Editing a minibinder against the MxaH protein

The target was the MxaH protein from Methylobacteriaceae, possibly just one domain of it: MRRLSFVSLVLAALGGCGETDEDQAKTEEQSVVATQSDTDTPAWLSPTDAMDTGRWLASREAGRPLSNDDAASAQMRRSLGQAQSFFIEDPRMIANRTVQLGRMLSEAGKKETYEALLEGLTAVARSARGRQLFGEMCQHYFNTRRRGVDREASLAQLSERYGAQHTGEAKP

The starting design was an 81-residue minibinder: DDDDEDERFSDLYRELYRAFLFLFDRFFRDGYSEERARRFLRAFLRAARRILRRRGVAQWYNDDDIRFYIRKFLRYLRRNQ

Predicted complex (target, then binder):
Amino acid sequence: MRRLSFVSLVLAALGGCGETDEDQAKTEEQSVVATQSDTDTPAWLSPTDAMDTGRWLASREAGRPLSNDDAASAQMRRSLGQAQSFFIEDPRMIANRTVQLGRMLSEAGKKETYEALLEGLTAVARSARGRQLFGEMCQHYFNTRRRGVDREASLAQLSERYGAQHTGEAKP
Amino acid sequence: DDDDEDERFSDLYRELYRAFLFLFDRFFRDGYSEERARRFLRAFLRAARRILRRRGVAQWYNDDDIRFYIRKFLRYLRRNQ
């Protein structure tokens, strides 16, 4: 009881509905220039960016700014919406990690599109009980691919492993 | 241990949540203050980074991501009163 009464106060200390300015500044200074322009596509999507996450991810894949009306932007919004149901991370975190994974794979000579990565990992998560950690799954996928296992076999291995796991009745 | 052989993909979230609960109780059992909340947040960030490094996944989670998990855990705790 006493612990639960403090939860709202701690959430307020974190900035409840948003991030602190200090946290945003540290993140943005390191990786990206935050922008509000529809024509600019930042290298990393910050918590304060107003840009639609699907449009951002599709623009990053295309290598140029896309409109919200673009078919690729619409498809990416749908893919992120589906992913959100199976992962603990929010769409912004998922999109950023999709780009990170795609970059790592490209550097390893195993290039895949962001849409293909998102679709494949979402299917793996769908086979599991409960929501999964996207970043952790990215690491496992990259490790399998780096060992020379192709995309289809890597996803199948992960799906089998995730489908066999137990989440229990309640989280600790 | 036998129950967890195929749960390694979900164990990380549970480990983070267990560390969260331990530190939450430790820092707030004697009451709330903003200073205690700041110390709790720093302690959890440190503990979470250690866990993530041990699990080999630290490159996927920066401080903002760890703060996101604190919010998730707090909301989960509030919902499951």
């Amino acid at each position: 009881m006493r612990r639960l009464s403090f939860v709202s106060l701690v959430l307020a200390a974190l900035g409840g509905c948003g991030e602190t300015d200090e946290d945003q500044a540290k993140t943005e200074e390191q990786s990206v220039v935050a922008t509000q322009s529809d024509t600019d596509t930042p290298a990393w999507l910050s918590p304060t960016d107003a840009m639609d996450t699907g449009r951002w991810l599709a623009s990053r894949e295309a290598g140029r700014p896309l409109s919200n009306d673009d078919a690729a932007s619409a498809q990416m919004r749908r893919s992120l919406g589906q992913a959100q149901s199976f992962f603990i991370e929010d769409p912004r975190m998922i999109a950023n990690r999709t780009v990170q994974l795609g970059r790592m794979l490209s550097e390893a000579g195993k290039k895949e599109t962001y849409e293909a990565l998102l679709e494949g990992l979402t299917a793996v998560a769908r086979s599991a009980r409960g929501r999964q950690l996207f970043g952790e799954m990215c690491q496992h996928y990259f490790n399998t691919r780096r060992r020379g296992v192709d995309r289809e076999a890597s996803l199948a291995q992960l799906s089998e492993r995730y489908g066999a796991q137990h989440t229990g009745e309640a989280k600790p | 241990d036998d129950d967890d052989e195929d749960e390694r993909f979900s164990d990380l979230y549970r480990e983070l949540y267990r560390a969260f609960l331990f530190l939450f109780d430790r820092f707030f059992r004697d009451g709330y203050s903003e200073e205690r909340a700041r110390r709790f947040l720093r302690a959890f960030l440190r503990a979470a980074r250690r866990i993530l490094r041990r699990r080999g996944v630290a490159q996927w989670y920066n401080d903002d991501d760890i703060r996101f998990y604190i919010r998730k855990f707090l909301r989960y705790l509030r919902r499951n009163q």

The site had two main parts. One was a hydrophobic helix near the target's N-terminus, including Leu4, Phe6, Val7, Val10 and Leu14, which met binder residues such as Phe24, Phe28, Tyr32 and Leu74. The other mixed the target's nonpolar Ile88, Met93, Met104 and Leu133 with its polar Glu89, Arg97, Gln100, Glu136 and Gln139. The binder covered this second surface with the start of helix 2, part of helix 4 and the loop leading into helix 4.

Every complex described here was modeled, and the binding outcomes were predicted from those models rather than measured. Each variant was made from the best design so far and compared with it.

1. The first variant combined Y61S and Y69H. In the binder's loop, Tyr61 had lain against the target's Gly135 and hydrogen-bonded to Glu89 and to the backbone of Gly135 and Glu136. Tyr69, in binder helix 4, had also bonded to Glu89 while touching Ile88 and Leu133. Computed binding went down sharply. The variant could not be placed reliably on the target, so its new contacts were unknown. Losing both large rings and their bonds around Glu89 was a plausible cause, but this variant alone could not divide the blame.

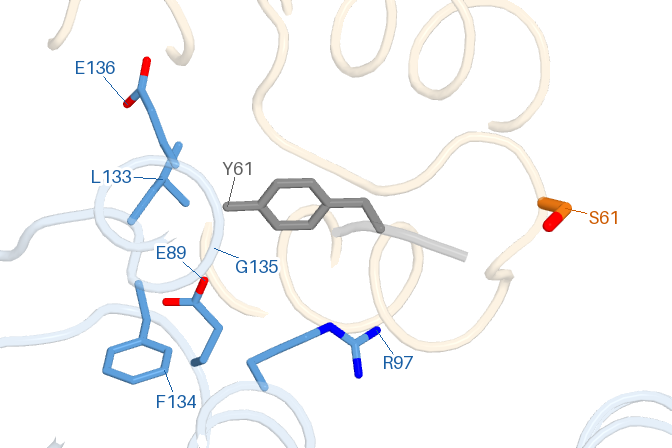
Y61S, with the variant overlaid on the earlier pose, showing the old side chain in gray, the new one in orange, and target residues including Glu89, Gly135 and Glu136 in blue. Dashes in these pictures mark polar contacts in a single prediction; a bond that most other predictions lack is treated as absent in the text.

2. L12N changed a leucine in binder helix 2 that had rested against the target's Leu133 and Glu136. The result was a large drop in computed binding. Asn12 formed a hydrogen bond to Glu136, but the leucine's packing was gone. This spot probably needed a nonpolar surface to cover Leu133, and a hydrogen bond made in competition with water was poor compensation.

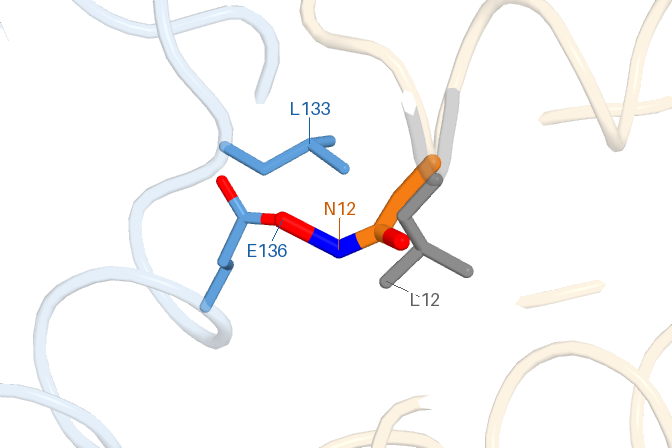
L12N beside the target's Leu133 and Glu136.

3. R67M replaced an arginine in binder helix 4 that had no consistent contact with the target. Computed binding stayed about level, and the edit was not kept. Met67 did reach the target's Leu14, a reasonable partner for a flexible, nonpolar side chain. The binder's Leu41 and Ile70 already touched that leucine, however, so further coverage may have had little to offer.

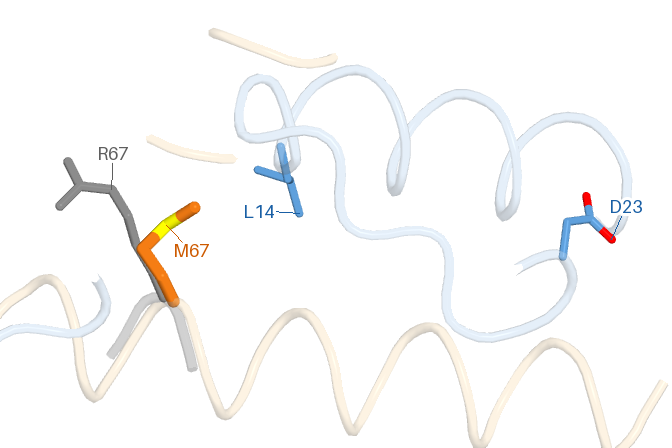
R67M with the target's Leu14 and Asp23.

4. Y61S was tried alone, removing the binder ring that had sat on the target's Gly135, along with the hydrogen-bonding hydroxyl at its tip. Tyr69 stayed in place. Computed binding fell steeply, and no dependable bound arrangement emerged. The edit at position 61 was therefore enough to cause a large loss without Y69H. Serine also carries a hydroxyl, but presumably held it too close to the backbone to reach the target's Glu89, and it offered little surface for packing.

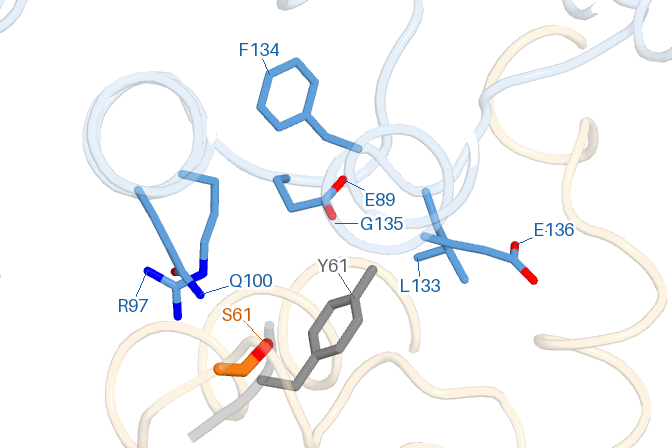
Y61S alone, superimposed on the earlier pose, among target residues including Glu89, Arg97, Gly135 and Glu136.

5. Y61T put threonine at the same binder position, where tyrosine had linked the target's Glu89 with the backbone of Gly135 and Glu136. Computed binding again went far down, and the binder's placement was too uncertain to assign contacts. Threonine's extra methyl group did not make up the difference. Together with the serine result, this suggested that the site depended on tyrosine's length and flat ring, and that simply having a hydroxyl was insufficient.

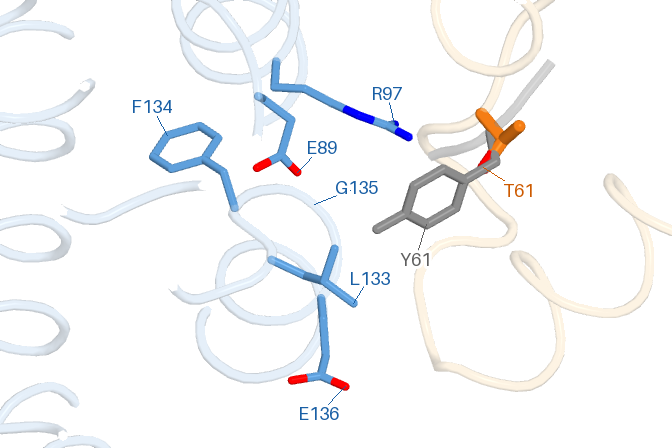
Y61T near the target's Glu89, Phe134, Gly135 and Glu136.

6. W60Q edited the neighboring residue in the binder's loop. Trp60 had nestled among the target's Arg97, Gln100, Leu101, Met104, Gly135, Cys138 and Gln139, hydrogen-bonding to Gln139 and, through its own backbone, to Arg97. Computed binding went down by a wide margin. The model gave no trustworthy position for this variant. Glutamine can donate a hydrogen bond as tryptophan does, but it probably could not fill the space that the broad indole ring had occupied between the target's helices.

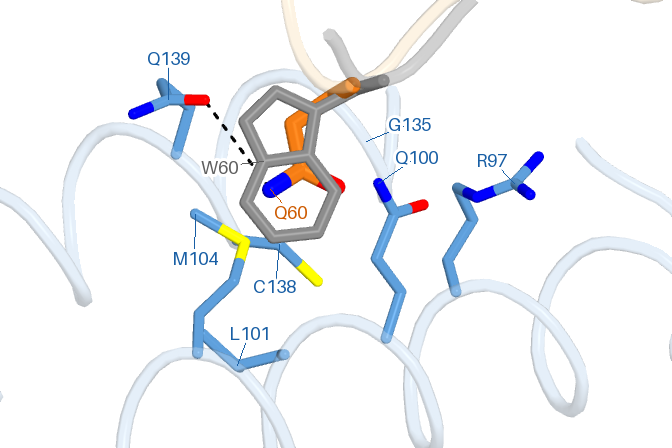
W60Q surrounded by the target's Arg97, Gln100, Leu101, Met104, Gly135, Cys138 and Gln139.

7. Y13M and Q81M came together. Tyr13, in binder helix 2, had touched the target's Ile88 and Leu133, while Gln81, at the binder's C-terminus, had touched Leu4. Computed binding went down. Met13 kept only the Leu133 contact, and Met81 found no lasting partner. The binder also shifted, so that its Phe24 left the target's Arg3, and its Tyr32 lost both contact with Val10 and a hydrogen bond to the Leu9 backbone. Poorer coverage of Ile88 may have contributed, but the two edits were never separated.

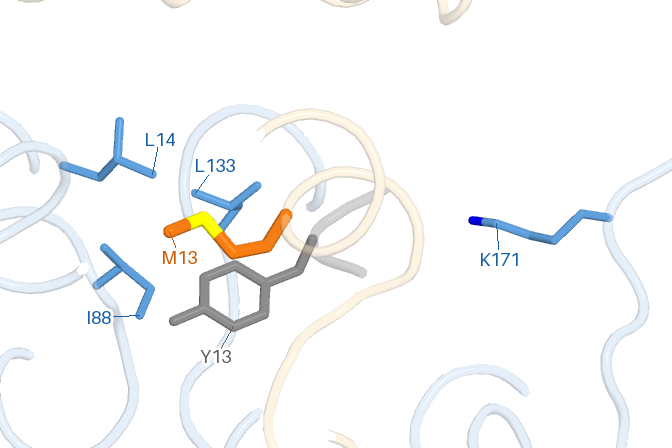
Y13M with target residues including Ile88 and Leu133.

8. L12A was paired with A37R. The binder's Leu12 had leaned on the target's Leu133 and Glu136, and Ala37, in binder helix 3, had only grazed Ala13. This pair sent computed binding sharply down. Ala12 scarcely reached the leucine's former partners, while Arg37 met the target's Leu14. The binder moved, gaining contacts with the target's Arg97 and Leu11 but losing others at Val7, Leu9 and Val10. The result agreed with L12N in suggesting a need for nonpolar bulk at position 12, although the much larger side chain at 37 could also have hurt.

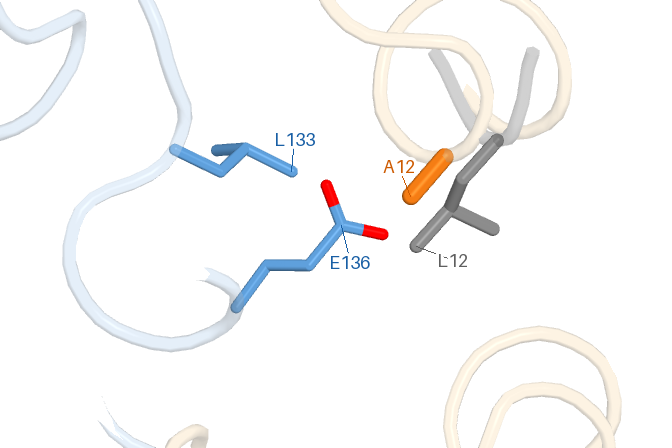
L12A next to the target's Leu133 and Glu136.

9. D65E lengthened an acidic side chain in binder helix 4 by one methylene. Asp65 had lain against the target's Met93 and formed a salt bridge with Arg97. Computed binding dropped a long way. Glu65 preserved the salt bridge but lost the Met93 contact, and the binder settled differently. Its Arg55 gained a salt bridge to the target's Glu136, while its Tyr13, Phe24 and Tyr32 came away from Leu133, Arg3 and Phe6, respectively. Since the charge was unchanged, the likely problem was spacing: accommodating the longer acid may have displaced the surrounding interface.

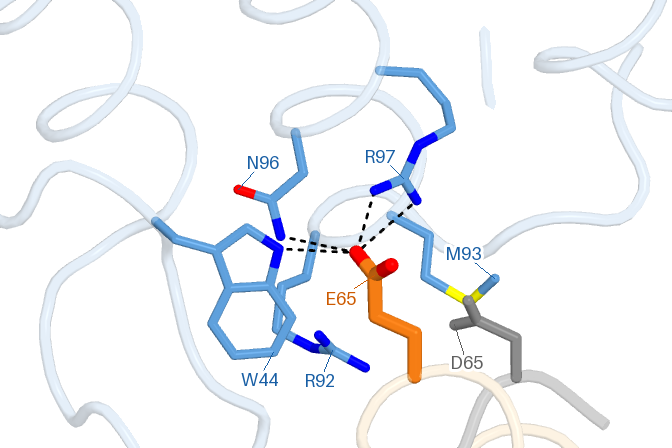
D65E with target residues including Trp44, Met93 and Arg97.

10. D11P replaced an aspartate near the start of binder helix 2 that had made no persistent target contact. Computed binding went up, and this variant became the best design so far. Pro11 touched the target's Gln165, and elsewhere the binder's Arg71 gained contact with Leu14. Proline usually disrupts the middle of a helix but often suits the first turn, where its missing backbone NH matters less. It may have steadied the segment carrying the binder's Leu12 and Tyr13 while adding some packing of its own.

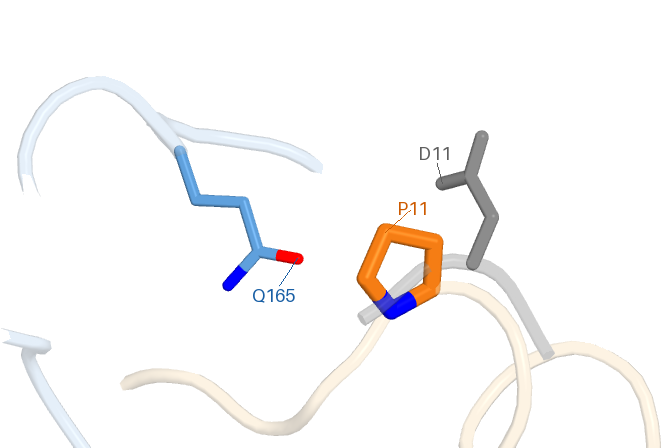
D11P beside the target's Gln165.

11. With Pro11 carried forward, L41K put a charged side chain in binder helix 3, where leucine had contacted the target's Leu14. There was little change in computed binding, so Leu41 was retained. Lys41 had no regular partner, and the binder shifted along the target's N-terminal helix. Its Tyr32 traded Phe6 and Leu9 for Ala13 and Leu14, and its Phe24 picked up Val10. These replacement contacts may have offset the losses, suggesting that this hydrophobic helix could be held in more than one way.

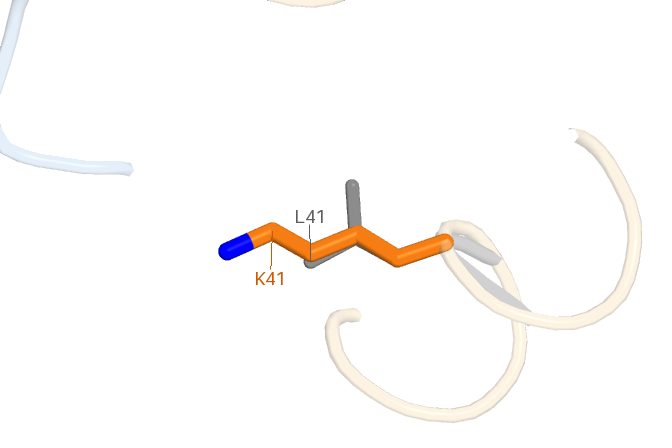
L41K, with the old binder laid onto the new pose and no target residue near enough to draw.

12. N62Y introduced another aromatic residue into the binder's loop, where Asn62 had only brushed the target's Trp44 and Arg97. Computed binding went down, and the edit was dropped. Tyr62 lay against the target's Arg97 and hydrogen-bonded to Gln100, so the contacts did not explain the loss. One possibility was that asparagine better supported the loop shape that presented Trp60 and Tyr61.

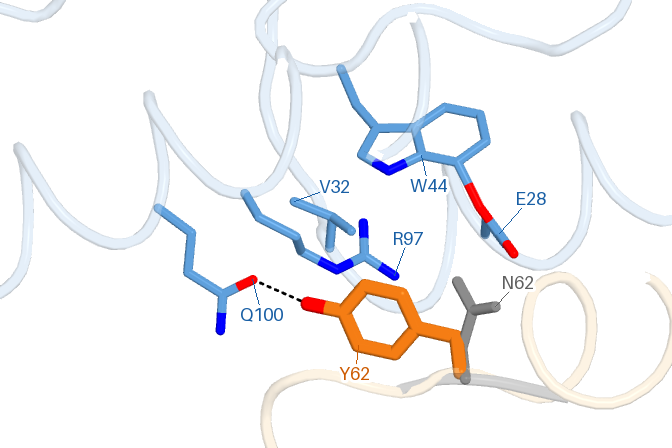
N62Y near target residues including Trp44, Arg97 and Gln100.

13. Q59R changed the binder loop residue just before Trp60. Gln59 had touched the target's Met104 and hydrogen-bonded to Gln139, with its backbone bonded to Gln100. Computed binding rose, and Arg59 joined Pro11 in the best design so far. Arginine kept the backbone bond and the Met104 contact, for which its long aliphatic stem was well suited. The bond to Gln139 disappeared, as did a contact between the binder's Phe9 and the target's Ile88. Nothing in these contacts accounted for the gain.

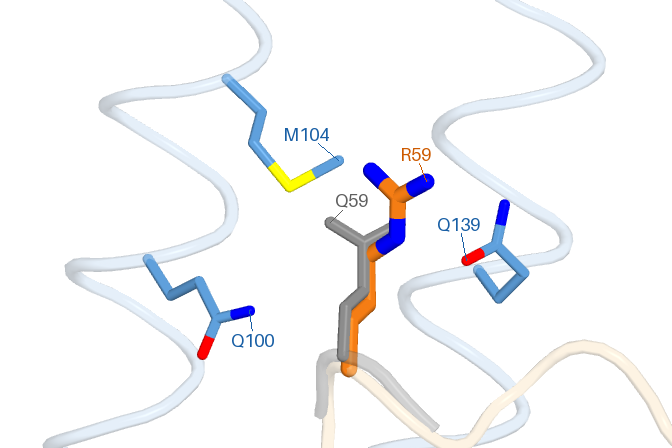
Q59R with the target's Gln100, Met104 and Gln139.

14. Y69F and R78L both fell in binder helix 4. At this stage Tyr69 hydrogen-bonded to the target's Glu89 and touched Met93 and Leu133, while Arg78 lay against Leu4 and Val7. The pair moved computed binding up, and both edits were carried forward. Phe69 retained only the Leu133 contact, and Leu78 kept the arginine's partners. Elsewhere, the binder's Phe9 regained Ile88 and its Tyr61 settled against Glu89. Leucine plausibly matched the nonpolar helix better, and removing the hydroxyl at 69 may have left Tyr61 more room, but neither edit could be credited alone.

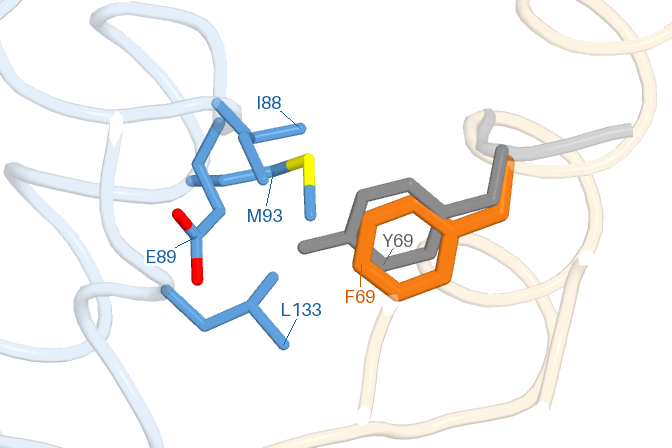
Y69F among the target's Ile88, Glu89, Met93 and Leu133.

15. L77I changed the branching of a side chain in binder helix 4 that had contacted the target's Val7. Computed binding was essentially unchanged, and Leu77 stayed. Ile77 touched the same valine, so this contact apparently accepted either shape of similarly sized hydrophobic residue.

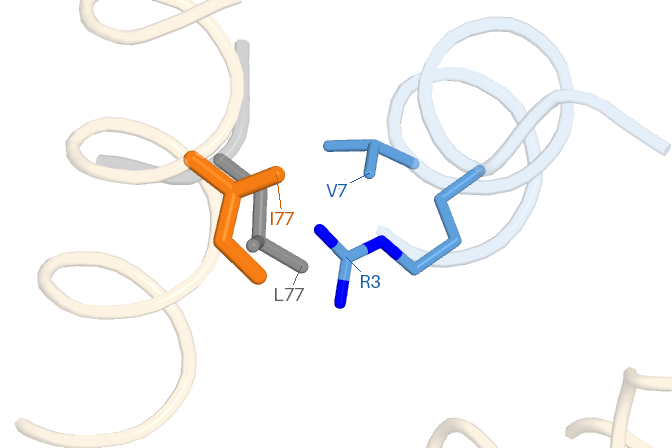
L77I near the target's Arg3 and Val7.

16. F68Y and L77Y placed two tyrosines in binder helix 4. Phe68 had covered the target's Glu89, Asp90 and Met93, and Leu77 had met Val7. Computed binding held roughly steady, and neither edit was kept. Tyr68 preserved the ring's packing and added hydrogen bonds to the target's backbone at Ile88 and Asp90. Tyr77 made no sustained contact, and the binder's Phe40 lost Val10. A gain at one position may have canceled a loss at the other, or both edits may have been nearly neutral.

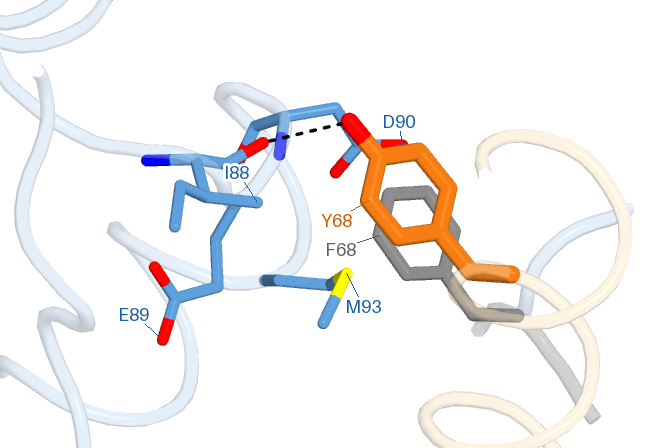
F68Y with the target's Ile88, Glu89, Asp90 and Met93.

The best design overall was variant 14, carrying D11P, Q59R, Y69F and R78L. Its computed binding was far above that of the starting design, and its interface was predicted with confidence.

Its sequence was: DDDDEDERFSPLYRELYRAFLFLFDRFFRDGYSEERARRFLRAFLRAARRILRRRGVARWYNDDDIRFFIRKFLRYLLRNQ

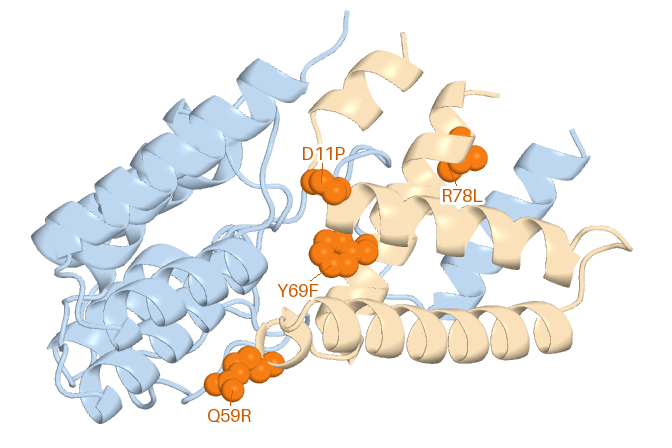
The whole final complex, with the target in pale blue, the binder in pale orange, and the side chains that differ from the start as orange spheres.

For this target, the predictions favored a binder loop with large aromatic anchors: Trp60 filling the space beside the target's Arg97, Met104 and Gln139, and Tyr61 spanning from Glu89 to the backbone around Gly135. They also favored a bulky nonpolar residue at binder position 12 against the target's Leu133, and the short acid Asp65 opposite Arg97. Smaller polar replacements at 12, 60 or 61, a longer acid at 65 and tyrosine at 62 were the clearest things to avoid.

Around that core, the predictions preferred proline at binder position 11, arginine at 59, and Phe69 together with Leu78. The target's N-terminal helix was covered mostly by nonpolar and aromatic side chains, with some latitude at binder positions 41, 67 and 77. Added hydrogen bonds were an unreliable guide to computed binding, and preserving the size and reach of the anchoring side chains appeared to matter more.